The target was a DUF2185 domain-containing protein from Comamonadaceae.

Target sequence: MTWNFLQPRNLAVITTNRVVAGENEVLHVSHDEDDGGWQFLDGAAFAEADALVVGLGRMIDSDPTLAELADLPEGFVAKRRSKSDAWVRERRV

Starting minibinder sequence: SRRLERIKLLVKRAASLDDLRDLVEYLRDQKGVSREEIAQGLEVRAGGDAAAYAEYAEIVREVWASR

Structure prediction before any mutation:
């Protein structure tokens, strides 16, 4: 698979224990304006203790449908209802 | 420092040893991040577990050797 992100595969990104465990799908993605960071979340509420750090490449390898978001600008969030639904992008306010 | 505290947080939350290796490689390449700062973060992650720290130290050695 071609790597389309501007960030390297080893960029540290935020996800949750439920996403890593495969219990929940990634449904909310943000590219943060303040530090250029990325979050890959299932959209459910989670405690700080549930947050995990993984490599960006691992996230994309585990769910190739995330590769579409390689051009998501800083300050934007992408959301979908399910893994089979299209992403809807919006600027975070 | 704020950078050291952030390194400690990231290192603590890495989901696996493979993710930790990715993180250490990434940090090695960041301007102003030292090997000593990474080692201090790994000490926090180890929490006094000498075997865990030894495993993390091996990752650091491998990452630096790959440069």
């Amino acid at each position: 698979m071609t790597w389309n992100f501007l960030q390297p595969r080893n960029l540290a990104v935020i996800t949750t224990n439920r996403v890593v465990a495969g219990e929940n799908e990634v449904l909310h993605v943000s590219h943060d304006e303040d530090d250029g960071g990325w979050q890959f979340l299932d959209g459910a509420a989670f405690a700080e203790a549930d947050a995990l750090v993984v490599g960006l490449g691992r996230m994309i390898d585990s769910d190739p449908t995330l590769a579409e978001l390689a051009d998501l600008p800083e300050g934007f969030v992408a959301k979908r209802r399910s893994k089979s639904d299209a992403w809807v992008r919006e600027r975070r306010v | 420092s704020r950078r050291l505290e952030r390194i400690k947080l990231l290192v603590k939350r890495a989901a696996s040893l493979d993710d930790l290796r990715d993180l250490v490689e990434y940090l090695r390449d960041q301007k102003g991040v030292s090997r000593e700062e990474i080692a201090q973060g790994l000490e926090v992650r180890a929490g006094g577990d000498a075997a865990a720290y030894a495993e993390y130290a091996e990752i650091v050695r491998e990452v630096w050797a790959s440069r």

All structures and binding effects described here were computed, and it would take experiments to confirm them.

The first mutant carried D19N, in the binder's second helix. The original aspartate lay against target V54 and R58, hydrogen-bonded to the backbone of target G55, and formed a salt bridge with R58. Asparagine offered nearly the same shape without the charge.

The mutant ranked far worse than the starting design, and it could not be placed on the target with any confidence. That left no new contacts to inspect, but the likely cost was the salt bridge, since a neutral amide is a poor substitute for a carboxylate beside an arginine. The starting sequence remained the working design.

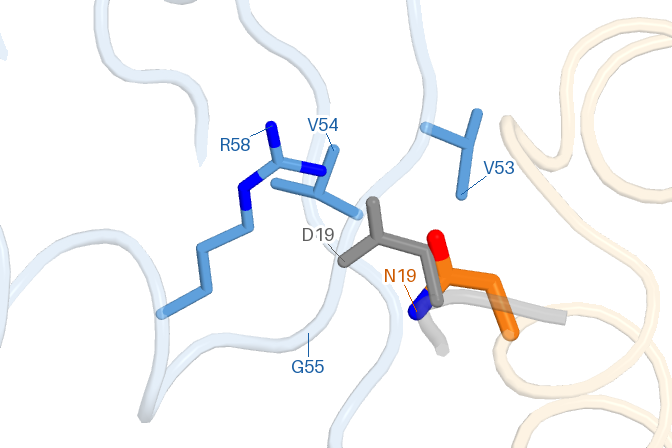
Binder replacement D19N is shown with the old side chain in gray, the new one in orange, and target V53, V54, G55 and R58 in blue. Each close-up shows one of several predicted models, with close polar atoms joined by dashes; the text goes by what most predictions agree on, which may be fewer bonds.

Next came D19E, at the same position facing target V54, G55 and R58. This replacement kept the negative charge and lengthened the side chain by one carbon.

It too ranked far worse. The glutamate still made the salt bridge and the backbone hydrogen bond and still touched V54, although it no longer nestled against R58. Elsewhere, the interface shifted. Binder L9 gained contact with target E48, and binder L10 with target I14 and V53. Meanwhile, binder A15 parted from target L52, binder S16 lost its hydrogen bond to target R58, and binder Y26 came away from target N10. Making room for the longer acid probably nudged the binder into a poorer fit.

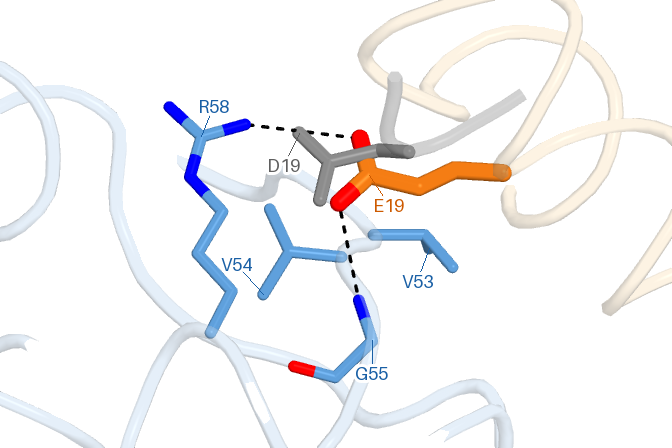
Binder replacement D19E is shown beside target V53, V54, G55 and R58.

Farther along the second helix, Y26I exchanged an aromatic ring for a smaller, branched hydrocarbon. The binder's tyrosine had rested against P8, N10 and L11 in a target loop.

This mutant ranked far worse than the working design, and no reliable binding arrangement emerged. Isoleucine presumably lacked the reach and the broad, flat face needed to cover that loop, so being hydrophobic was not enough.

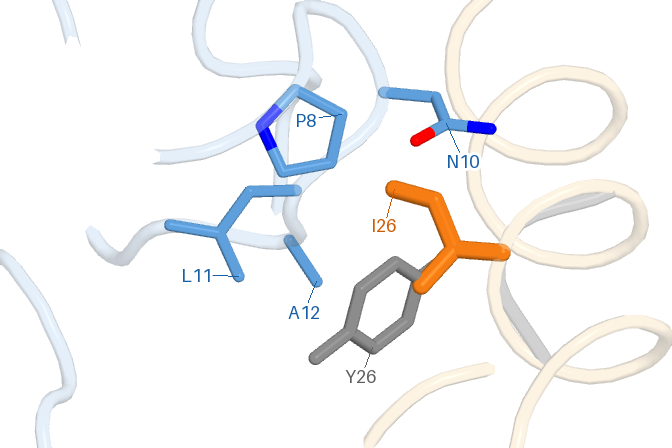
The Y26I mutant is laid onto the working design's pose, with target P8, N10, L11 and A12.

With D19Q, the binder aspartate that met target V54, G55 and R58 became a longer, neutral side chain that could still form hydrogen bonds.

The result ranked far worse, and its position on the target was uncertain. Taken together, the replacements at this site suggested that both charge and length mattered. Asparagine had changed one, glutamate the other, and glutamine both.

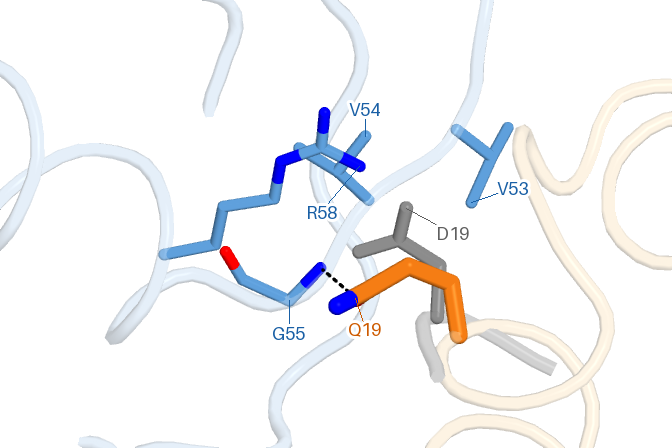
Target V53, V54, G55 and R58 are drawn around binder replacement D19Q.

At the end of the binder's first helix, R13A cut an arginine back to a methyl group. That arginine had leaned on target L52 and V53, while its backbone hydrogen-bonded to the backbone of V53.

The alanine mutant ranked worse. It kept the backbone bond and still touched both target residues, so the contacts alone did not explain the drop. A long side chain may have covered that strand more fully, or its positive charge may have suited the nearby target E48.

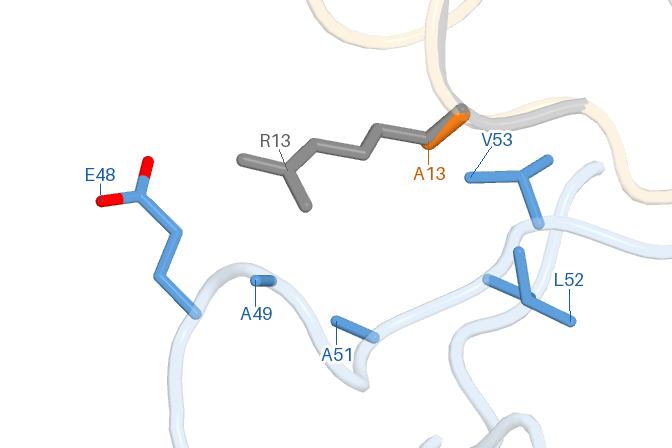
Binder replacement R13A appears with target E48, A49, A51, L52 and V53.

The replacement L23K put a lysine into the binder's second helix, where the leucine had only grazed target A12.

This one ranked far worse and gave no trustworthy model of the complex. One possible reason was that the leucine helped hold the binder's own helices together. Another was that a charged group fitted poorly so close to the target's nonpolar side chains. Either way, having little contact with the target had not made the position free to change.

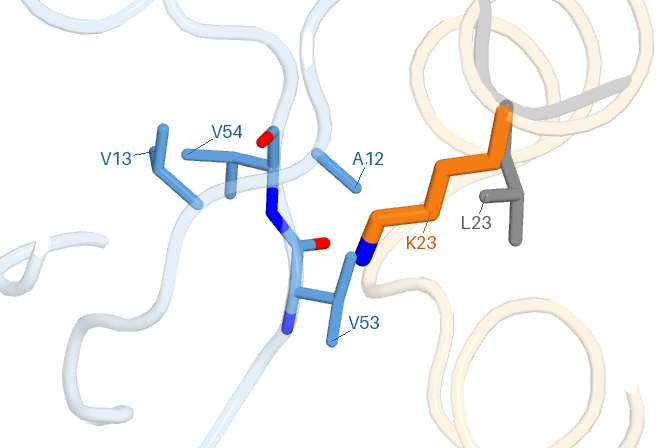
The L23K mutant is overlaid on the working design's pose, near target A12, V13, V53 and V54.

Next door, D22N removed the charge from a binder aspartate that sat against target N10.

The mutant ranked far worse, with no dependable placement on the target. The aspartate had shown no salt bridge to the target, so its contacts did not account for so large an effect. Its charge might have helped through longer-range attraction or by steadying the binder's own helix.

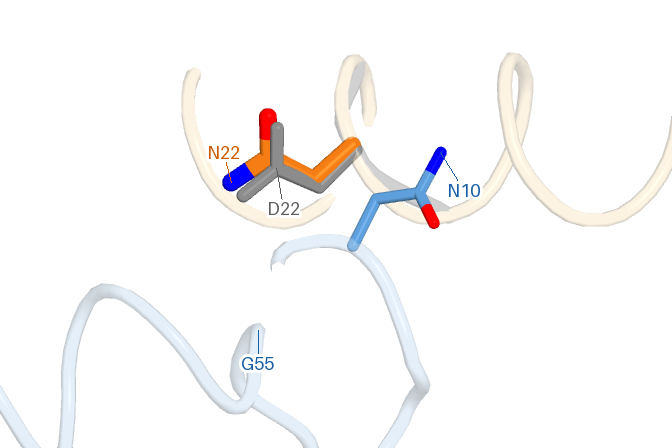
The D22N mutant is superimposed on the working design's pose, with target N10 and G55.

Back in the first helix, V11I added one carbon to a binder valine that had no lasting contact with the target.

It ranked better and became the working design. The isoleucine made no steady target contact either, and the hydrogen bond from binder S16 to target R58 disappeared, so the contacts offered no clear explanation. The larger side chain may have filled space within the binder and settled the end of the helix into a more suitable position.

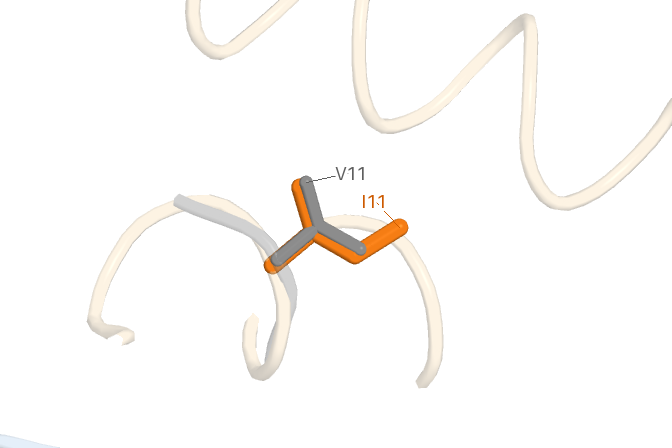
Binder replacement V11I is shown with no target residue close enough to draw.

On that background, R13K swapped one long, positive side chain for another. In the working design, binder R13 hydrogen-bonded to the backbones of target A49 and A51, lay against A49, L52 and V53, and kept its backbone bond to V53.

Lysine ranked better, and R13K was carried forward alongside V11I. The contacts with L52 and V53 survived, including the backbone bond, while the side chain gave up A49 and A51 for a hydrogen bond to the backbone of target E48. Its flexible stem and compact charged tip plausibly let it lie along the strand and reach a carbonyl with less strain.

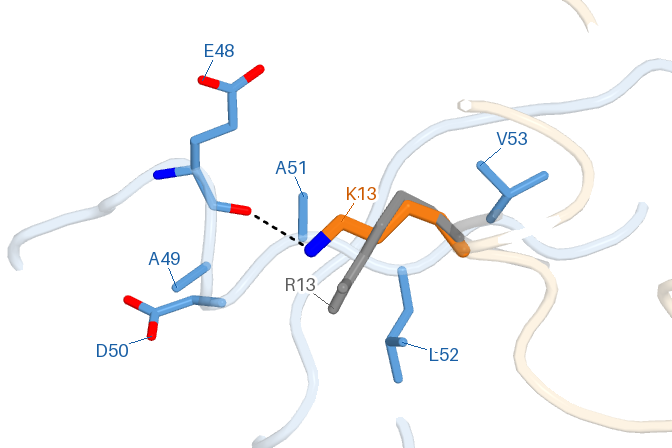
Binder replacement R13K is shown along target E48, A49, D50, A51, L52 and V53.

D19N was then tried in this new working design, where the binder aspartate touched target V54, bonded to the backbone of G55 and paired with R58.

Once again it ranked far worse. This time the modelled complex could be read: asparagine stayed against V54 but made neither the salt bridge nor the hydrogen bond. That supported the idea that the carboxylate served as an anchor, and the gains in the first helix had evidently not made it dispensable.

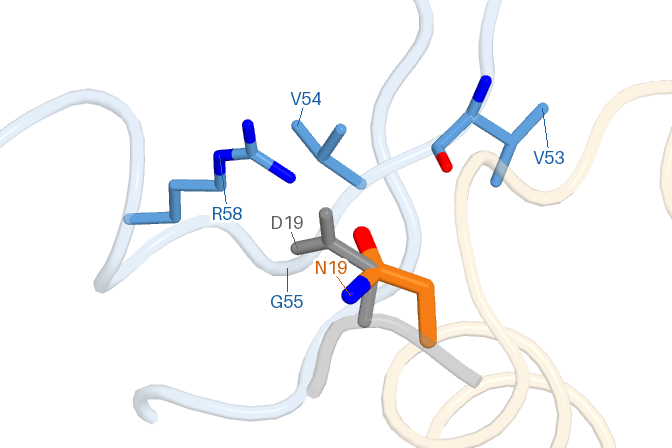
Binder replacement D19N is seen with target V53, V54, G55 and R58.

In the binder's fourth helix, A50E introduced an acid in place of an alanine that had no regular partner on the target.

The ranking was essentially unchanged, and the alanine was kept. Glutamate found no steady partner either, probably because it sat too far from the interface for its charge to matter.

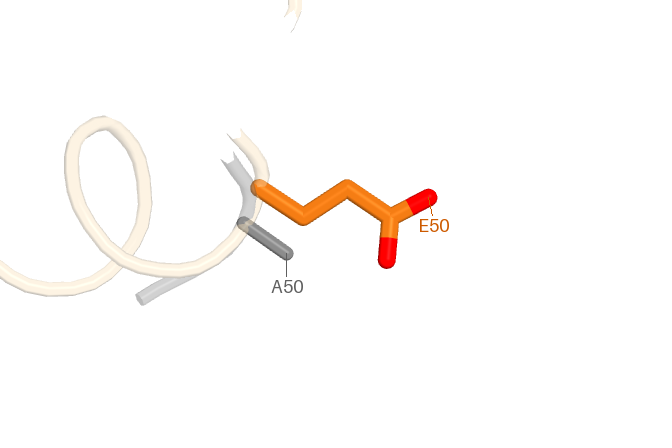
Binder replacement A50E appears without any target residue in drawing range.

In the same helix, A57S added a hydroxyl group to another binder alanine with no consistent target contact.

This mutant ranked about level with the working design and was not adopted. The serine likewise stayed clear of the target, and the binder seemed to tolerate a small polar group there without benefiting from it.

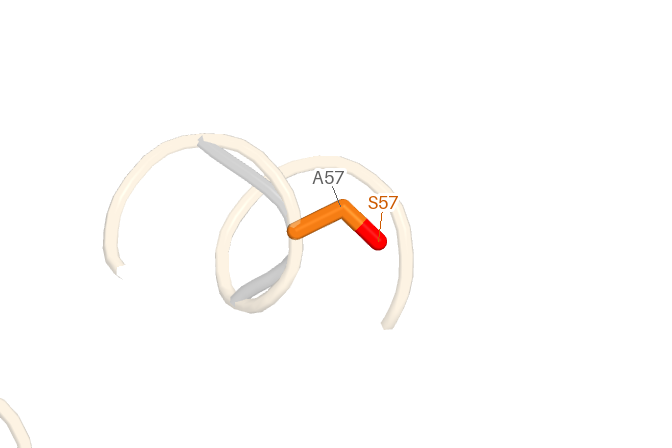
Binder replacement A57S is shown, with the target too distant to be drawn.

A14M placed a long, flexible side chain in the loop between the binder's first two helices. The alanine there had made only glancing contact with target V53.

Methionine ranked far worse, and no convincing bound arrangement was found. The binder residues on either side, K13 and A15, both made backbone hydrogen bonds to V53 in the working design. Extra bulk between them probably kept the loop from approaching the strand, or distorted the loop itself.

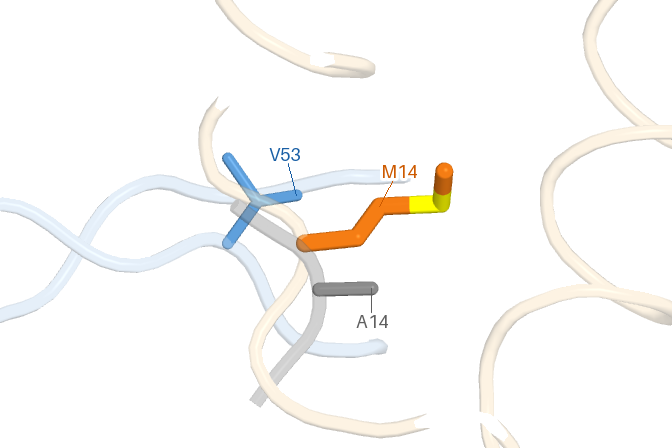
Binder replacement A14M is shown next to target V53.

With K13T, a short, branched residue replaced the binder lysine that reached the backbone of target E48, rested on L52 and V53, and shared a backbone bond with V53.

The threonine mutant ranked far worse. Of those contacts, only the backbone bond to V53 remained, and binder E25 also lost a hydrogen bond to target N10. Like alanine, threonine probably lacked the reach of lysine or arginine. Its branching close to the backbone may also have disturbed the helix end, which would explain why it lost packing that even alanine had kept.

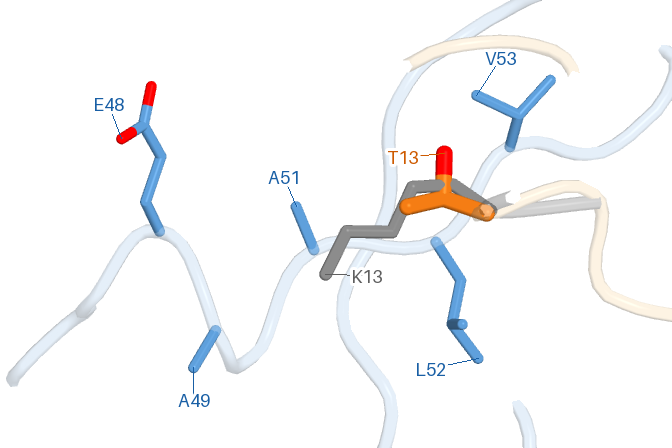
Target E48, A49, A51, L52 and V53 accompany binder replacement K13T.

L9M exchanged one hydrophobic side chain for another in the binder's first helix, where leucine just brushed target E48.

The two designs ranked about the same, so leucine stayed. Methionine lightly touched target I14 instead, and the hydrogen bond between binder E25 and target N10 was lost. Trading one marginal contact for another apparently mattered little, and the E25 bond did not seem essential.

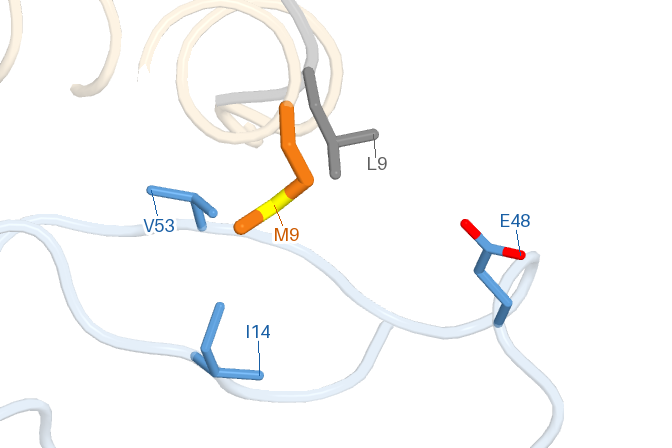
Binder replacement L9M is shown with target I14, E48 and V53.

L9H put a polar ring at that same binder position, again replacing the leucine that skimmed target E48.

Here too the ranking hardly moved, and the working design was retained. Histidine did form a hydrogen bond to E48. At the rim of an interface, however, water competes for such bonds, which may be why this one brought no clear gain.

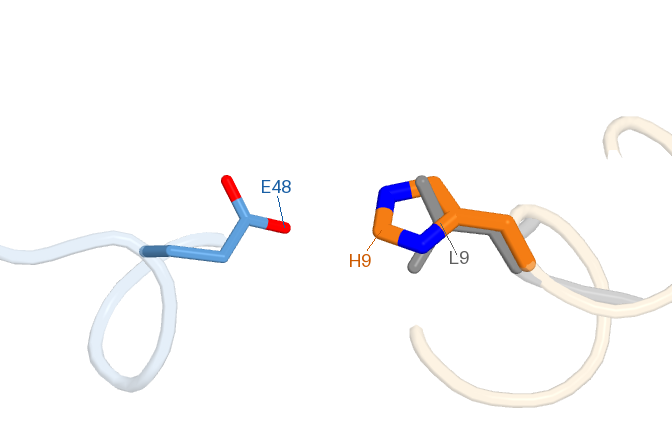
Binder replacement L9H is drawn beside target E48.

In the binder's loop, A15S added a hydroxyl to an alanine that was tucked against target V20 and L52 and shared a backbone hydrogen bond with V53.

Serine ranked worse and was not kept. It preserved the backbone bond and the contact with L52 but lost the one with V20. A plain methyl group likely suited this nonpolar patch better than a hydroxyl, which is costly to take out of water.

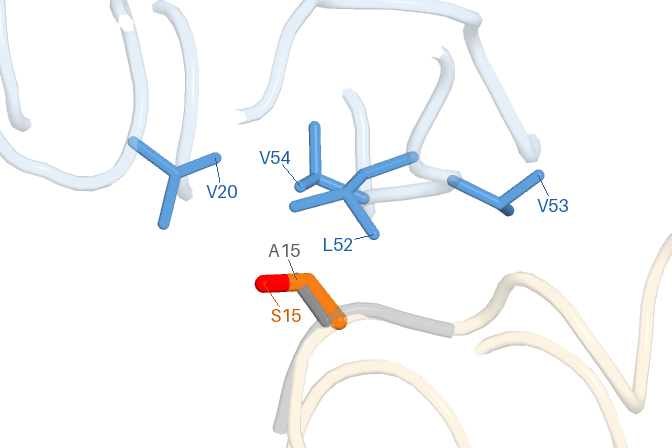
Binder replacement A15S appears with target V20, L52, V53 and V54.

The best design overall was therefore V11I+R13K, which ranked far better than the starting design and had a confidently predicted interface.

Final sequence: SRRLERIKLLIKKAASLDDLRDLVEYLRDQKGVSREEIAQGLEVRAGGDAAAYAEYAEIVREVWASR

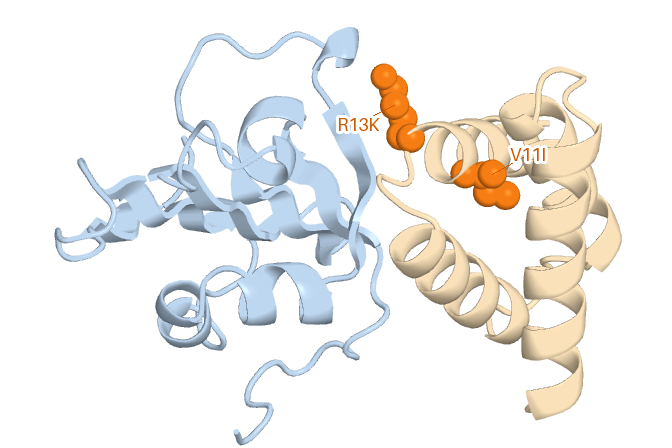
The whole final complex is shown with the target in pale blue, the binder in pale orange, and the side chains of V11I+R13K as orange spheres.

For this target, the predictions favored a binder that laid its backbone against target V53, hydrogen-bonding from binder positions 13 and 15. Position 13 did best with a long, positive side chain, particularly lysine, which covered target L52 and V53 and reached the backbone of E48. Binder position 14 favored a small residue, and position 15 a small, nonpolar one against target V20 and L52. Away from direct contact, isoleucine was preferred to valine at binder position 11.

Along the binder's second helix, the predictions favored the short acid D19 for target G55 and R58, another aspartate at position 22 beside target N10, a hydrophobic residue at position 23, and the aromatic Y26 across target P8, N10 and L11. Binder positions 9, 50 and 57 were indifferent to the replacements tried. The changes to avoid in the binder, for the sake of predicted binding, were neutralizing D19 or D22, lengthening D19, shortening residue 13, adding bulk at 14 or polarity at 15, putting a positive charge at 23, and giving up the ring at 26.